# An antibody Fv against a bacterial DUF2958 domain-containing protein

The starting design was an antibody Fv whose loops sat across the strands and neighbouring loops of a bacterial DUF2958 domain-containing protein. All structures and binding effects described here were computed, not measured.

Target: MKLMTKELEKRFAEVGDQSQSSNPLIIAKFFAPSHSATWYATELDVENSICFGYVTGLAFDEWGTFSITELESLQLPFGLHVERDRFFKEIRFKELIKEQDIDLEHY

Starting design: VH: EVQLVESGGGLVQPGGSLRLSCAASGFTFSDYAMTWVRQAPGKGLEWVSVIWTLGLTTYADSVKGRFTISRHNSKNTLFLQMNSLRAEDTAVYYCARRDSRTGLDVWGQGTTVTVSS VL: DIQMTQSPSSLSASVGDRVTITCRASQSIRNFLNWYQQKPGKAPKLLIFAASKLQTGAPSRFSGSGSGTDFTLTISSLQPEDFATYYCQQRFSFTAWTFGQGTKLEIK

Predicted starting complex, target first:
């Protein structure tokens, strides 16, 4: 499945560099079906198909860059692939953490 | 105590194969990404491959298509299958635990691979 | 891949000296920079993470600074046990962590 669209590329370009923000806008969400892994993208290097963002559900939650082409190539169990959340609405990082913290209150 | 112990190194001819193992203990192995890093004699550190808990893998360009990283979570064991070995693959191979907040925070003592005629 | 270049390749210094080692990234890696120490015949050991945070168990004479592309490791008062090779490493790329070529520190 193609994870990036021209519409998303345009939106990432409009928002631009967020490296100085403590509360960046999350523009896109990618997820592994039947698994907890989720990639929240805040910035895109369109020439190299690399995002910067926040990754949850692998081991520890962490910031970093990830390759869109590598995510598209992942072979998950049962023939599944990483998908783009087509219903995702942009959200600030600190608001995302509140929603996620509520979901994980009793770990 | 947290430990990583590599094994499986040895002398092999060019074009040959070896499988390295890394036995982990003292932590919940299945919670961590695991990494292979190598060091050629007298040279610096070179990242080789990483494997994540859901089976996501990545490789350095120098080993893509020849090396395969894998893990057996129930046995706390990391593997590196090395095929089509070349002289430039000669190195000490370290396994390392990736702590996502800090870095490669636990290393094994390494196993030596020598590729020579 | 993000290239990491260390300088100098080697240096000699006396016990008690202040030593500075630099690392340059080929593109901004923000503060996603680690320093490792490797003594002869031993595995590397994490010293500094996030450019400036001291790893648990590392001596307080080690410090790191920098952000973006230029980073510095400083040893405030060199000790005999600091004879080692030091490597920087970027962790900005989630899937391809590259190392600098190393800086060998000799104690005189």
């Amino acid at each position: 499945m193609k994870l990036m669209t021209k519409e998303l590329e345009k939106r990432f370009a409009e928002v631009g560099d967020q490296s100085q923000s403590s509360n960046p806008l999350i523009i896109a969400k990618f997820f592994a079906p039947s698994h907890s892994a989720t990639w929240y993208a805040t910035e895109l290097d369109v020439e190299n198909s690399i995002c910067f963002g926040y990754v949850t559900g692998l081991a520890f939650d962490e910031w970093g860059t990830f390759s869109i082409t590598e995510l598209e190539s992942l072979q998950l169990p049962f023939g599944l692939h990483v998908e783009r959340d087509r219903f995702f609405k942009e959200i600030r990082f600190k608001e995302l953490i509140k929603e996620q913290d509520i979901d994980l209150e009793h770990y | 105590e947290v430990q990583l112990v590599e094994s499986g190194g040895g002398l092999v001819q060019p074009g040959g194969s070896l499988r390295l193992s890394c036995a982990a203990s003292g932590f919940t192995f299945s919670d961590y990404a695991m990494t292979w890093v190598r060091q050629a004699p007298g040279k610096g550190l070179e990242w080789v491959s990483v494997i994540w808990t859901l089976g996501l893998t990545t490789y350095a360009d120098s080993v893509k298509g020849r090396f395969t990283i894998s893990r057996h979570n129930s046995k706390n064991t990391l593997f590196l299958q090395m095929n089509s070995l070349r002289a430039e693959d000669t190195a000490v191979y370290y396994c390392a635990r990736r702590d996502s907040r800090t870095g490669l925070d636990v290393w094994g003592q390494g196993t030596t691979v020598t590729v020579s005629s | 891949d993000i290239q990491m270049t260390q300088s100098p390749s080697s240096l000699s210094a006396s016990v008690g000296d202040r030593v500075t080692i630099t690392c340059r990234a080929s593109q901004s890696i923000r503060n996603f920079l680690n320093w490792y120490q490797q003594k002869p015949g031993k595995a590397p050991k994490l010293l500094i993470f996030a450019a400036s945070k001291l790893q648990t168990g590392a001596p307080s004479r080690f410090s790191g600074s920098g952000s973006g592309t230029d980073f510095t490791l400083t040893i405030s008062s060199l000790q005999p046990e600091d004879f080692a090779t030091y490597y920087c490493q970027q962790r900005f790329s989630f899937t391809a962590w590259t190392f600098g070529q190393g800086t060998k520190l000799e104690i005189k």

Antibody residues are marked HC (heavy chain) or LC (light chain), and unmarked residues are the target's. Numbering is sequential along each chain rather than by an antibody scheme.

On the heavy side, HC Tyr32 lay against Phe60, HC Trp52 against Leu58 and HC Leu54 against His35. The light chain covered Phe52 and Trp63 and made backbone hydrogen bonds with the strand at Thr65. Salt bridges joined LC Arg30 to Glu43, and both HC Arg98 and LC Arg91 to Glu62.

## Trial 1: LC Phe94Leu

Leucine replaced LC Phe94, which touched Val55, Glu62, Gly64 and Phe66 and shared a backbone hydrogen bond with Thr65. Predicted affinity was much higher, and the mutation was kept. The leucine preserved that bond and exchanged contact with Phe66 for packing against Thr65. A smaller hydrophobic side chain probably fitted this strand surface more comfortably.

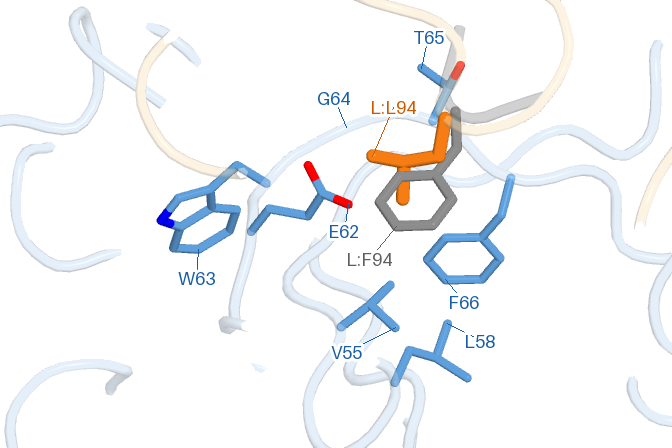
LC Phe94Leu is shown with the old side chain gray, the new one orange, and target residues including Val55 and Thr65 blue. Only one of the repeated predictions is pictured each time, with dashes for its possible hydrogen bonds; the discussion ignores those that don't recur across predictions.

## Trial 2: HC Trp52Asp, HC Leu56Gln, LC Arg91Asp

Before these mutations, HC Trp52 touched Leu58, HC Leu56 touched Trp39 and Leu58, and LC Arg91 paired with Glu62. Computed binding went down, and the set was discarded. Neither aspartate held a steady contact, while the glutamine met Leu74. Lost hydrophobic packing and the broken salt bridge could both have contributed.

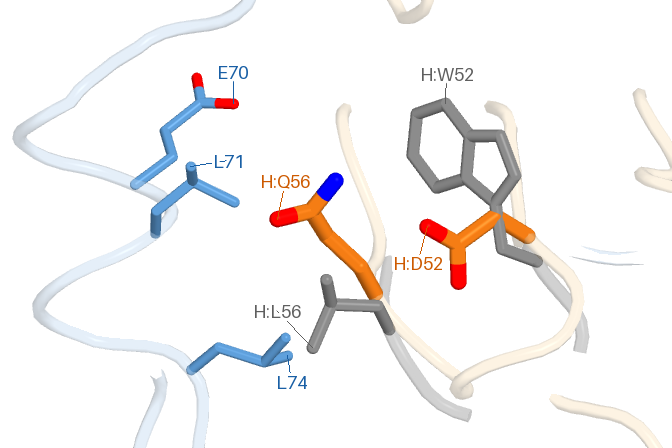
HC Leu56Gln and HC Trp52Asp appear with Glu70, Leu71 and Leu74, the old binder overlaid on the new pose.

## Trial 3: HC Leu56Trp, HC Asp99Ser, HC Arg101His

HC Leu56 rested on Trp39 and Leu58, whereas HC Asp99 and HC Arg101 had no steady partners. With all three mutated, predicted binding was improved, and this became the best design so far. The tryptophan reached across Trp39, Leu58, Leu71 and Leu74; the serine only grazed Phe60, and the histidine His106. Fuller coverage of a hydrophobic patch was a plausible cause, although no mutation was tested alone.

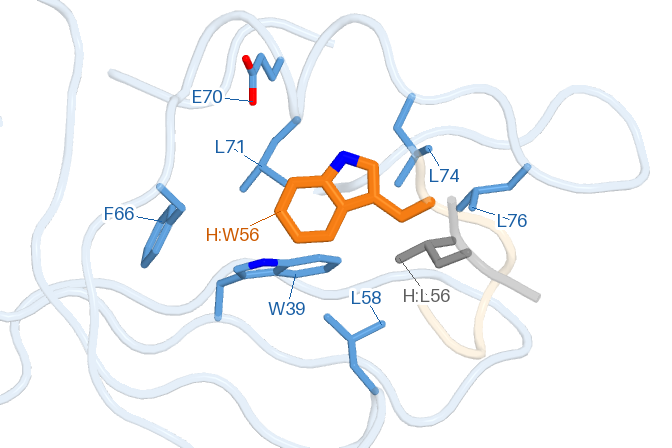
HC Leu56Trp is shown among Trp39, Leu58, Leu71 and Leu74.

## Trial 4: LC Asn31Lys, LC Arg91Lys, LC Leu94Arg

These mutations replaced LC Asn31, which brushed His106 and Tyr107, LC Arg91, which paired with Glu62, and LC Leu94, which lay along the Thr65 strand. The predicted effect was strongly negative, and none was kept. LC Lys31 met Glu105, but LC Lys91 scarcely reached Glu62. LC Arg94 gained a salt bridge to Glu62 while losing the backbone bond to Thr65. The new charge pair apparently could not repay the losses.

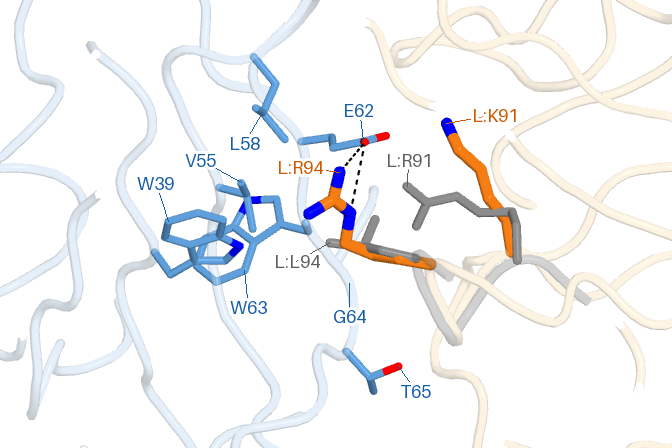
LC Leu94Arg and LC Arg91Lys are drawn with Val55, Glu62 and Thr65.

## Trial 5: LC Phe32Val

Valine replaced LC Phe32, whose ring contacted Phe52, Trp63, His106 and Tyr107. The variant was expected to be a much weaker binder and was dropped. Valine made no lasting contact, suggesting that this aromatic surface required the reach and broad face of a ring.

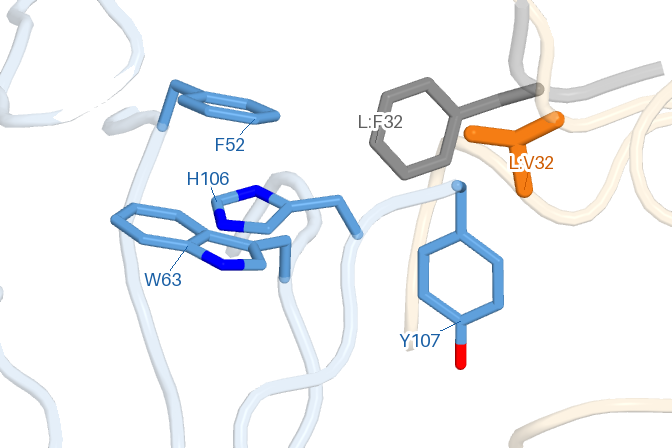
LC Phe32Val is shown with Phe52, Trp63, His106 and Tyr107.

## Trial 6: HC Thr53Ser, LC Arg30Tyr, LC Phe92Tyr

HC Thr53 hydrogen-bonded to the Leu58 backbone, LC Arg30 touched Ser19 and Phe52 and paired with Glu43, and LC Phe92 contacted Phe52 and Thr65. Mutating them sent computed binding sharply down, so all were restored. In the variant's shifted pose, the serine lost its bond and LC Tyr30 retained only Ser19, while LC Tyr92 kept most earlier contacts. Losing the Glu43 salt bridge was one possible cause.

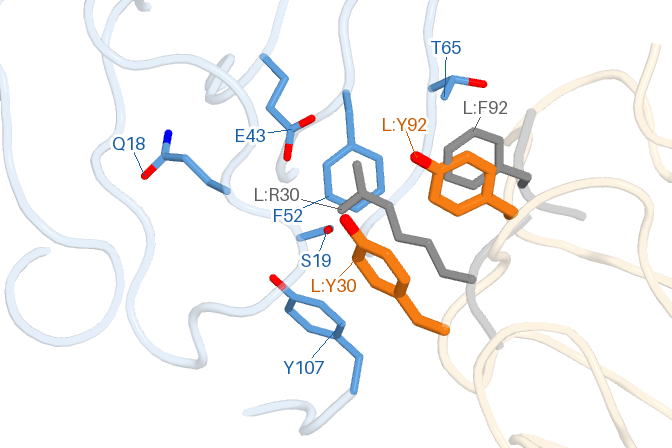
LC Arg30Tyr and LC Phe92Tyr appear with Ser19, Glu43, Phe52 and Thr65.

## Trial 7: LC Arg91Trp

LC Arg91, a salt-bridge partner of Glu62, became tryptophan. Predicted affinity was lower, and arginine stayed. The ring only skimmed Trp63, which seemed a poor exchange for a complementary charge.

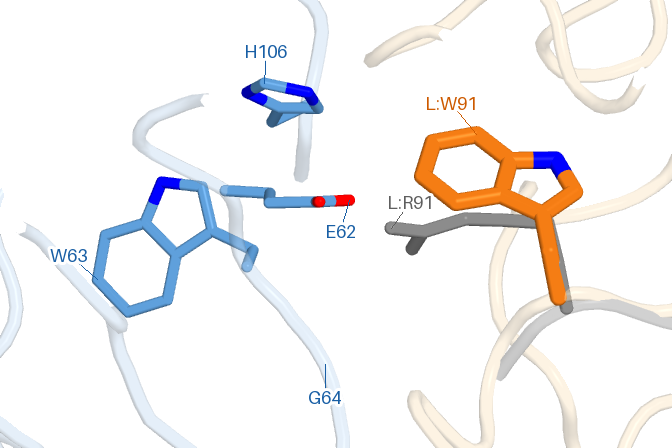
LC Arg91Trp is drawn with Glu62 and Trp63.

## Trial 8: HC Ser99Leu, HC His101Ala, LC Leu94Phe

HC Ser99 and HC His101 lightly touched Phe60 and His106, respectively, and LC Leu94 packed along the Thr65 strand. Their replacement reduced predicted binding and was not carried forward. HC Leu99 still only grazed Phe60, HC Ala101 met Tyr107, and LC Phe94 added Trp63. These contacts did not explain the decline, though it agreed with the earlier preference for leucine at LC position 94.

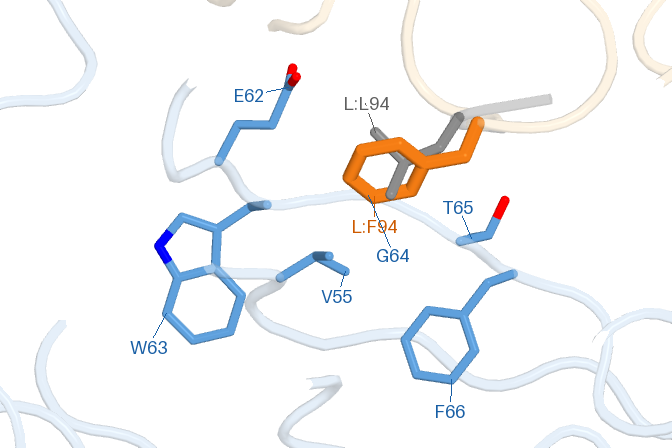
LC Leu94Phe is shown with Val55, Trp63 and Thr65.

## Trial 9: HC Leu54Phe, LC Ala50Leu, LC Arg91Trp

Of the residues mutated, HC Leu54 touched His35, Leu58 and Leu76, LC Ala50 had no steady contact, and LC Arg91 paired with Glu62. Predicted binding was greatly reduced, and the set was dropped. HC Phe54 traded Leu76 for Ala37, Trp39 and Leu74, LC Leu50 found no partner, and the salt bridge vanished. Because LC Arg91Trp alone had cost less, one or both accompanying mutations probably added to the penalty.

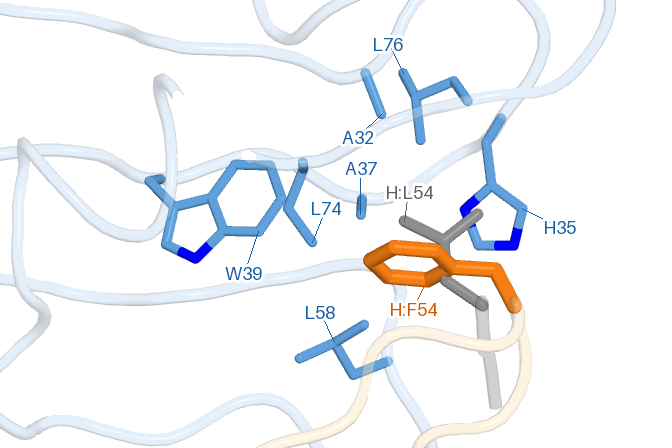
HC Leu54Phe appears among His35, Ala37, Trp39, Leu58 and Leu74.

## Trial 10: HC Ser99Arg, LC Arg30Lys, LC Ser93Gly

HC Ser99 brushed Phe60, LC Ser93 brushed Thr65, and LC Arg30 engaged Ser19, Phe52 and Glu43. Predicted affinity was far lower after these mutations, and none was retained. The variant could not be placed reliably on the target, so no particular contact could be blamed.

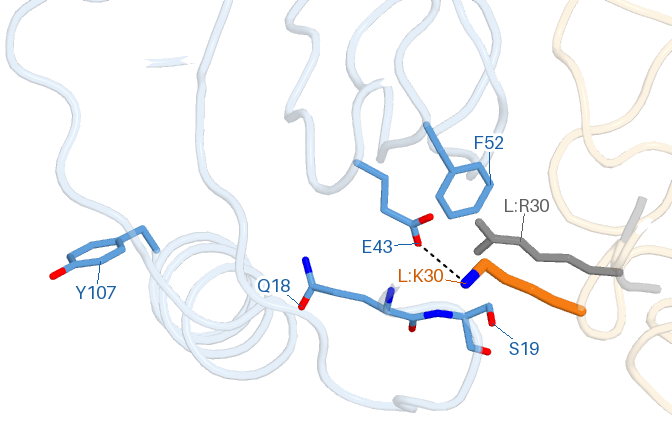
LC Arg30Lys is drawn with Ser19, Glu43 and Phe52.

## Trial 11: LC Arg91Ile

Isoleucine took the place of LC Arg91 opposite Glu62. The predicted effect was negative, and the best design so far stood. Isoleucine made no stable contact. Aspartate, lysine and tryptophan had also lost the salt bridge, suggesting that arginine's reach and shape mattered along with its charge.

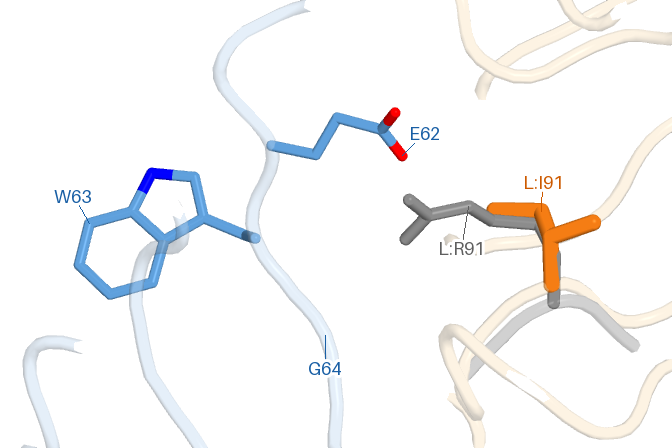
LC Arg91Ile is shown with Glu62, Trp63 and Gly64.

## Trial 12: HC Trp52Val

HC Trp52, which leaned on Leu58, became valine. Computed binding went up, making this the best design so far. Valine touched both Leu58 and Phe60. Nearby, HC Trp56 gained contact with Phe66, and both it and HC Thr58 hydrogen-bonded to Glu70, although HC Tyr32 left Phe60 and HC Thr53 lost its bond to Leu58. Removing bulk may have let the loop settle more favorably.

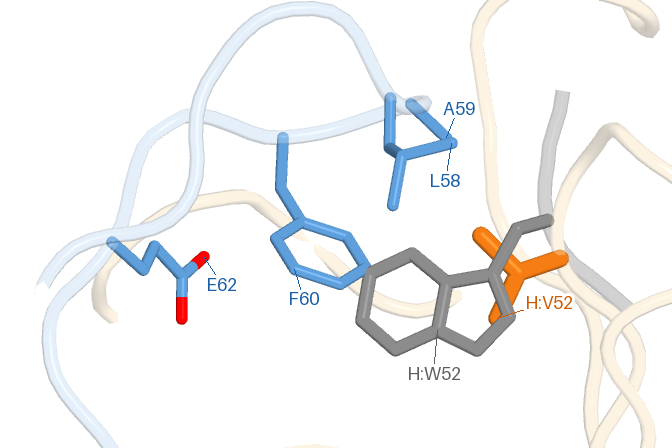
HC Trp52Val appears with Leu58, Ala59 and Phe60.

## Trial 13: HC Ser100Glu, HC His101Arg, LC Leu94Pro

Before mutation, HC Ser100 hydrogen-bonded to Glu62, HC His101 to Asp61 and Glu62, and LC Leu94 to the Thr65 backbone. The variant was expected to be a far weaker binder and was set aside. Its pose shifted, with HC Glu100 close to the like-charged Glu62 and HC Arg101 against Phe60. Proline, which lacks an amide hydrogen, lost the Thr65 bond. Both charge repulsion and broken backbone pairing were likely contributors.

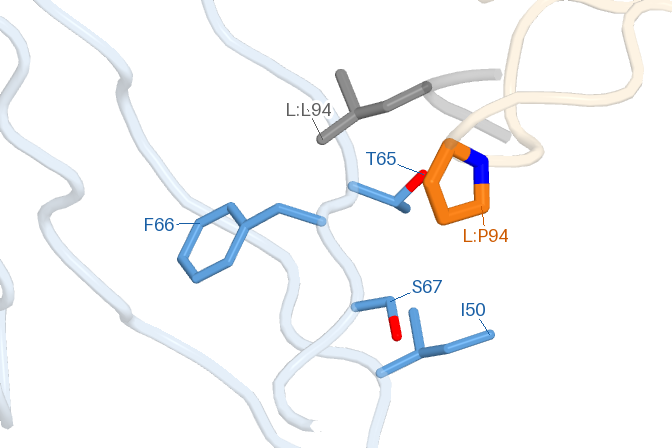
LC Leu94Pro is shown with Ile50, Thr65 and Phe66, the old binder overlaid on the new pose.

## Trial 14: HC Arg98His

Histidine replaced HC Arg98, which lay against Phe60 and formed a salt bridge with Glu62. Predicted binding was essentially unchanged, and arginine was retained. Histidine packed against Glu62 and hydrogen-bonded to it, while HC His101 gained contact with Tyr107. These interactions may have offset the lost salt bridge.

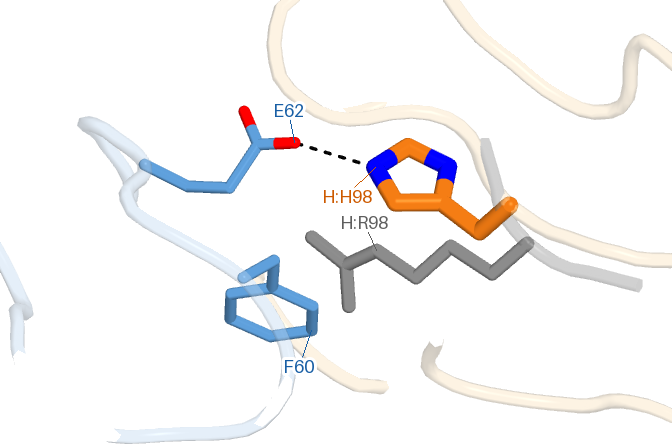
HC Arg98His is drawn with Phe60 and Glu62.

## Trial 15: LC Arg30Phe

LC Arg30, in contact with Ser19 and Phe52 and paired with Glu43, became phenylalanine. Computed binding fell steeply, and the mutation was rejected. No dependable pose emerged from which to read new contacts. Tyrosine and lysine here had also accompanied large losses, consistent with a need for arginine, though only this trial isolated the position.

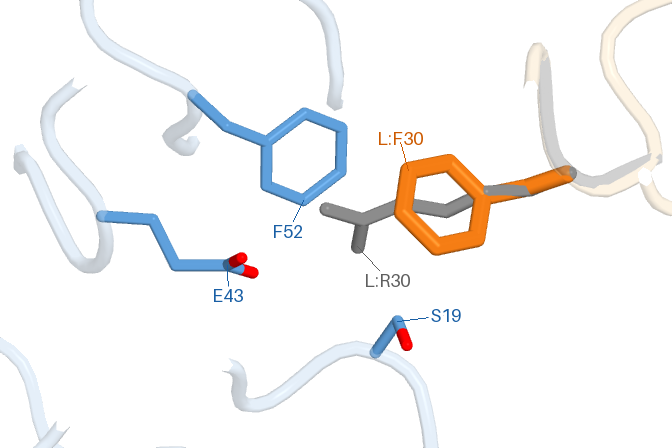
LC Arg30Phe appears with Ser19, Glu43 and Phe52, the variant overlaid on the earlier design's pose.

## Trial 16: HC Val52Trp, HC Trp56Leu, HC Ser100Ala

HC Val52 touched Leu58 and Phe60, HC Trp56 covered the patch around Trp39 and bonded to Glu70, and HC Ser100 bonded to Glu62. With these mutated, predicted affinity was lower, so the best design so far remained. HC Trp52 touched only Leu58, HC Leu56 only Leu74, and HC Ala100 only Phe60. The Glu70 hydrogen bonds and the HC Arg98 salt bridge also disappeared. Thinner packing and lost polar contacts probably shared responsibility.

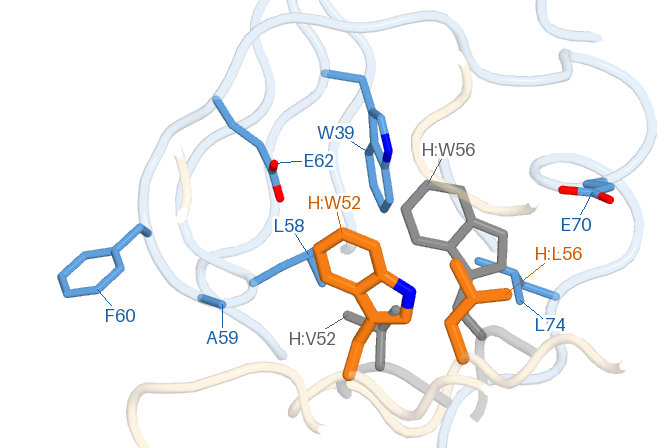
HC Trp56Leu and HC Val52Trp are shown with Trp39, Leu58, Phe60, Glu70 and Leu74.

## Trial 17: HC Tyr32Leu

Leucine replaced HC Tyr32, which by then only grazed Ala59. The predicted effect was about neutral, and tyrosine stayed. Leucine met Phe60 and LC Arg91 gained a hydrogen bond to the Trp63 backbone, but HC Val52 lost its packing and HC Leu54 left Leu58. The gains and losses appeared to cancel.

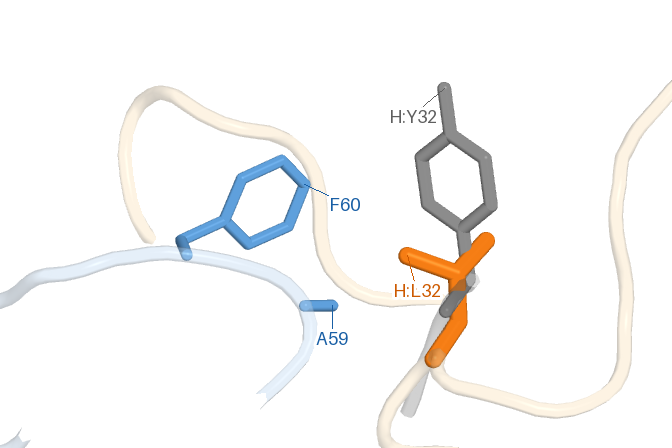
HC Tyr32Leu is drawn with Ala59 and Phe60.

## The final design and what the target favored

The best design overall came from trial 12 and carried HC Trp52Val, HC Leu56Trp, HC Asp99Ser, HC Arg101His and LC Phe94Leu. Its predicted affinity was much higher than that of the starting design, and its interface was modelled with confidence.

Final design: VH: EVQLVESGGGLVQPGGSLRLSCAASGFTFSDYAMTWVRQAPGKGLEWVSVIVTLGWTTYADSVKGRFTISRHNSKNTLFLQMNSLRAEDTAVYYCARRSSHTGLDVWGQGTTVTVSS VL: DIQMTQSPSSLSASVGDRVTITCRASQSIRNFLNWYQQKPGKAPKLLIFAASKLQTGAPSRFSGSGSGTDFTLTISSLQPEDFATYYCQQRFSLTAWTFGQGTKLEIK

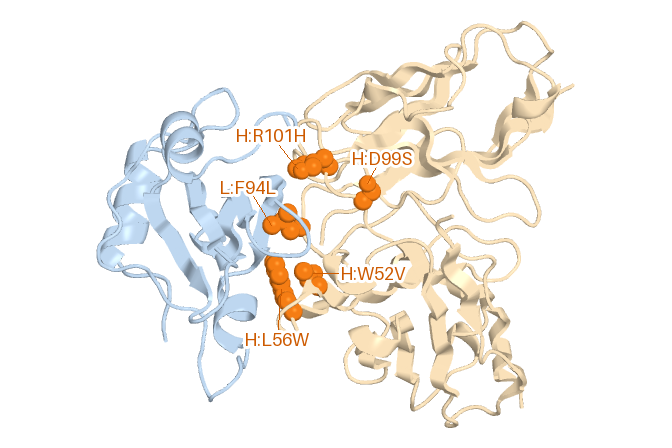
The final complex is shown with the target pale blue, the binder pale orange, and side chains that differ from the start as orange spheres.

On the light chain, the predictions favored LC Arg30 opposite Glu43, LC Arg91 opposite Glu62, and the aromatic ring of LC Phe32 against Phe52 and Trp63. Along the strand, they preferred the moderate hydrophobic bulk of LC Leu94, whose backbone, like that of LC Phe92, paired with Thr65.

On the heavy chain, they favored the small HC Val52 against Leu58 and Phe60. The broad HC Trp56 covered Trp39 and the neighbouring leucines, although its benefit was never isolated. HC Arg98, HC Ser100 and HC His101 supplied polar partners for Glu62. Histidine was tolerated at HC position 98, as was leucine at HC position 32.

The predictions argued against replacing either of those light-chain arginines or shrinking LC Phe32. Combined mutations also cautioned, less directly, against placing an acid beside Glu62, putting polar residues against the Leu58 patch, or disrupting the backbone pairing with Thr65.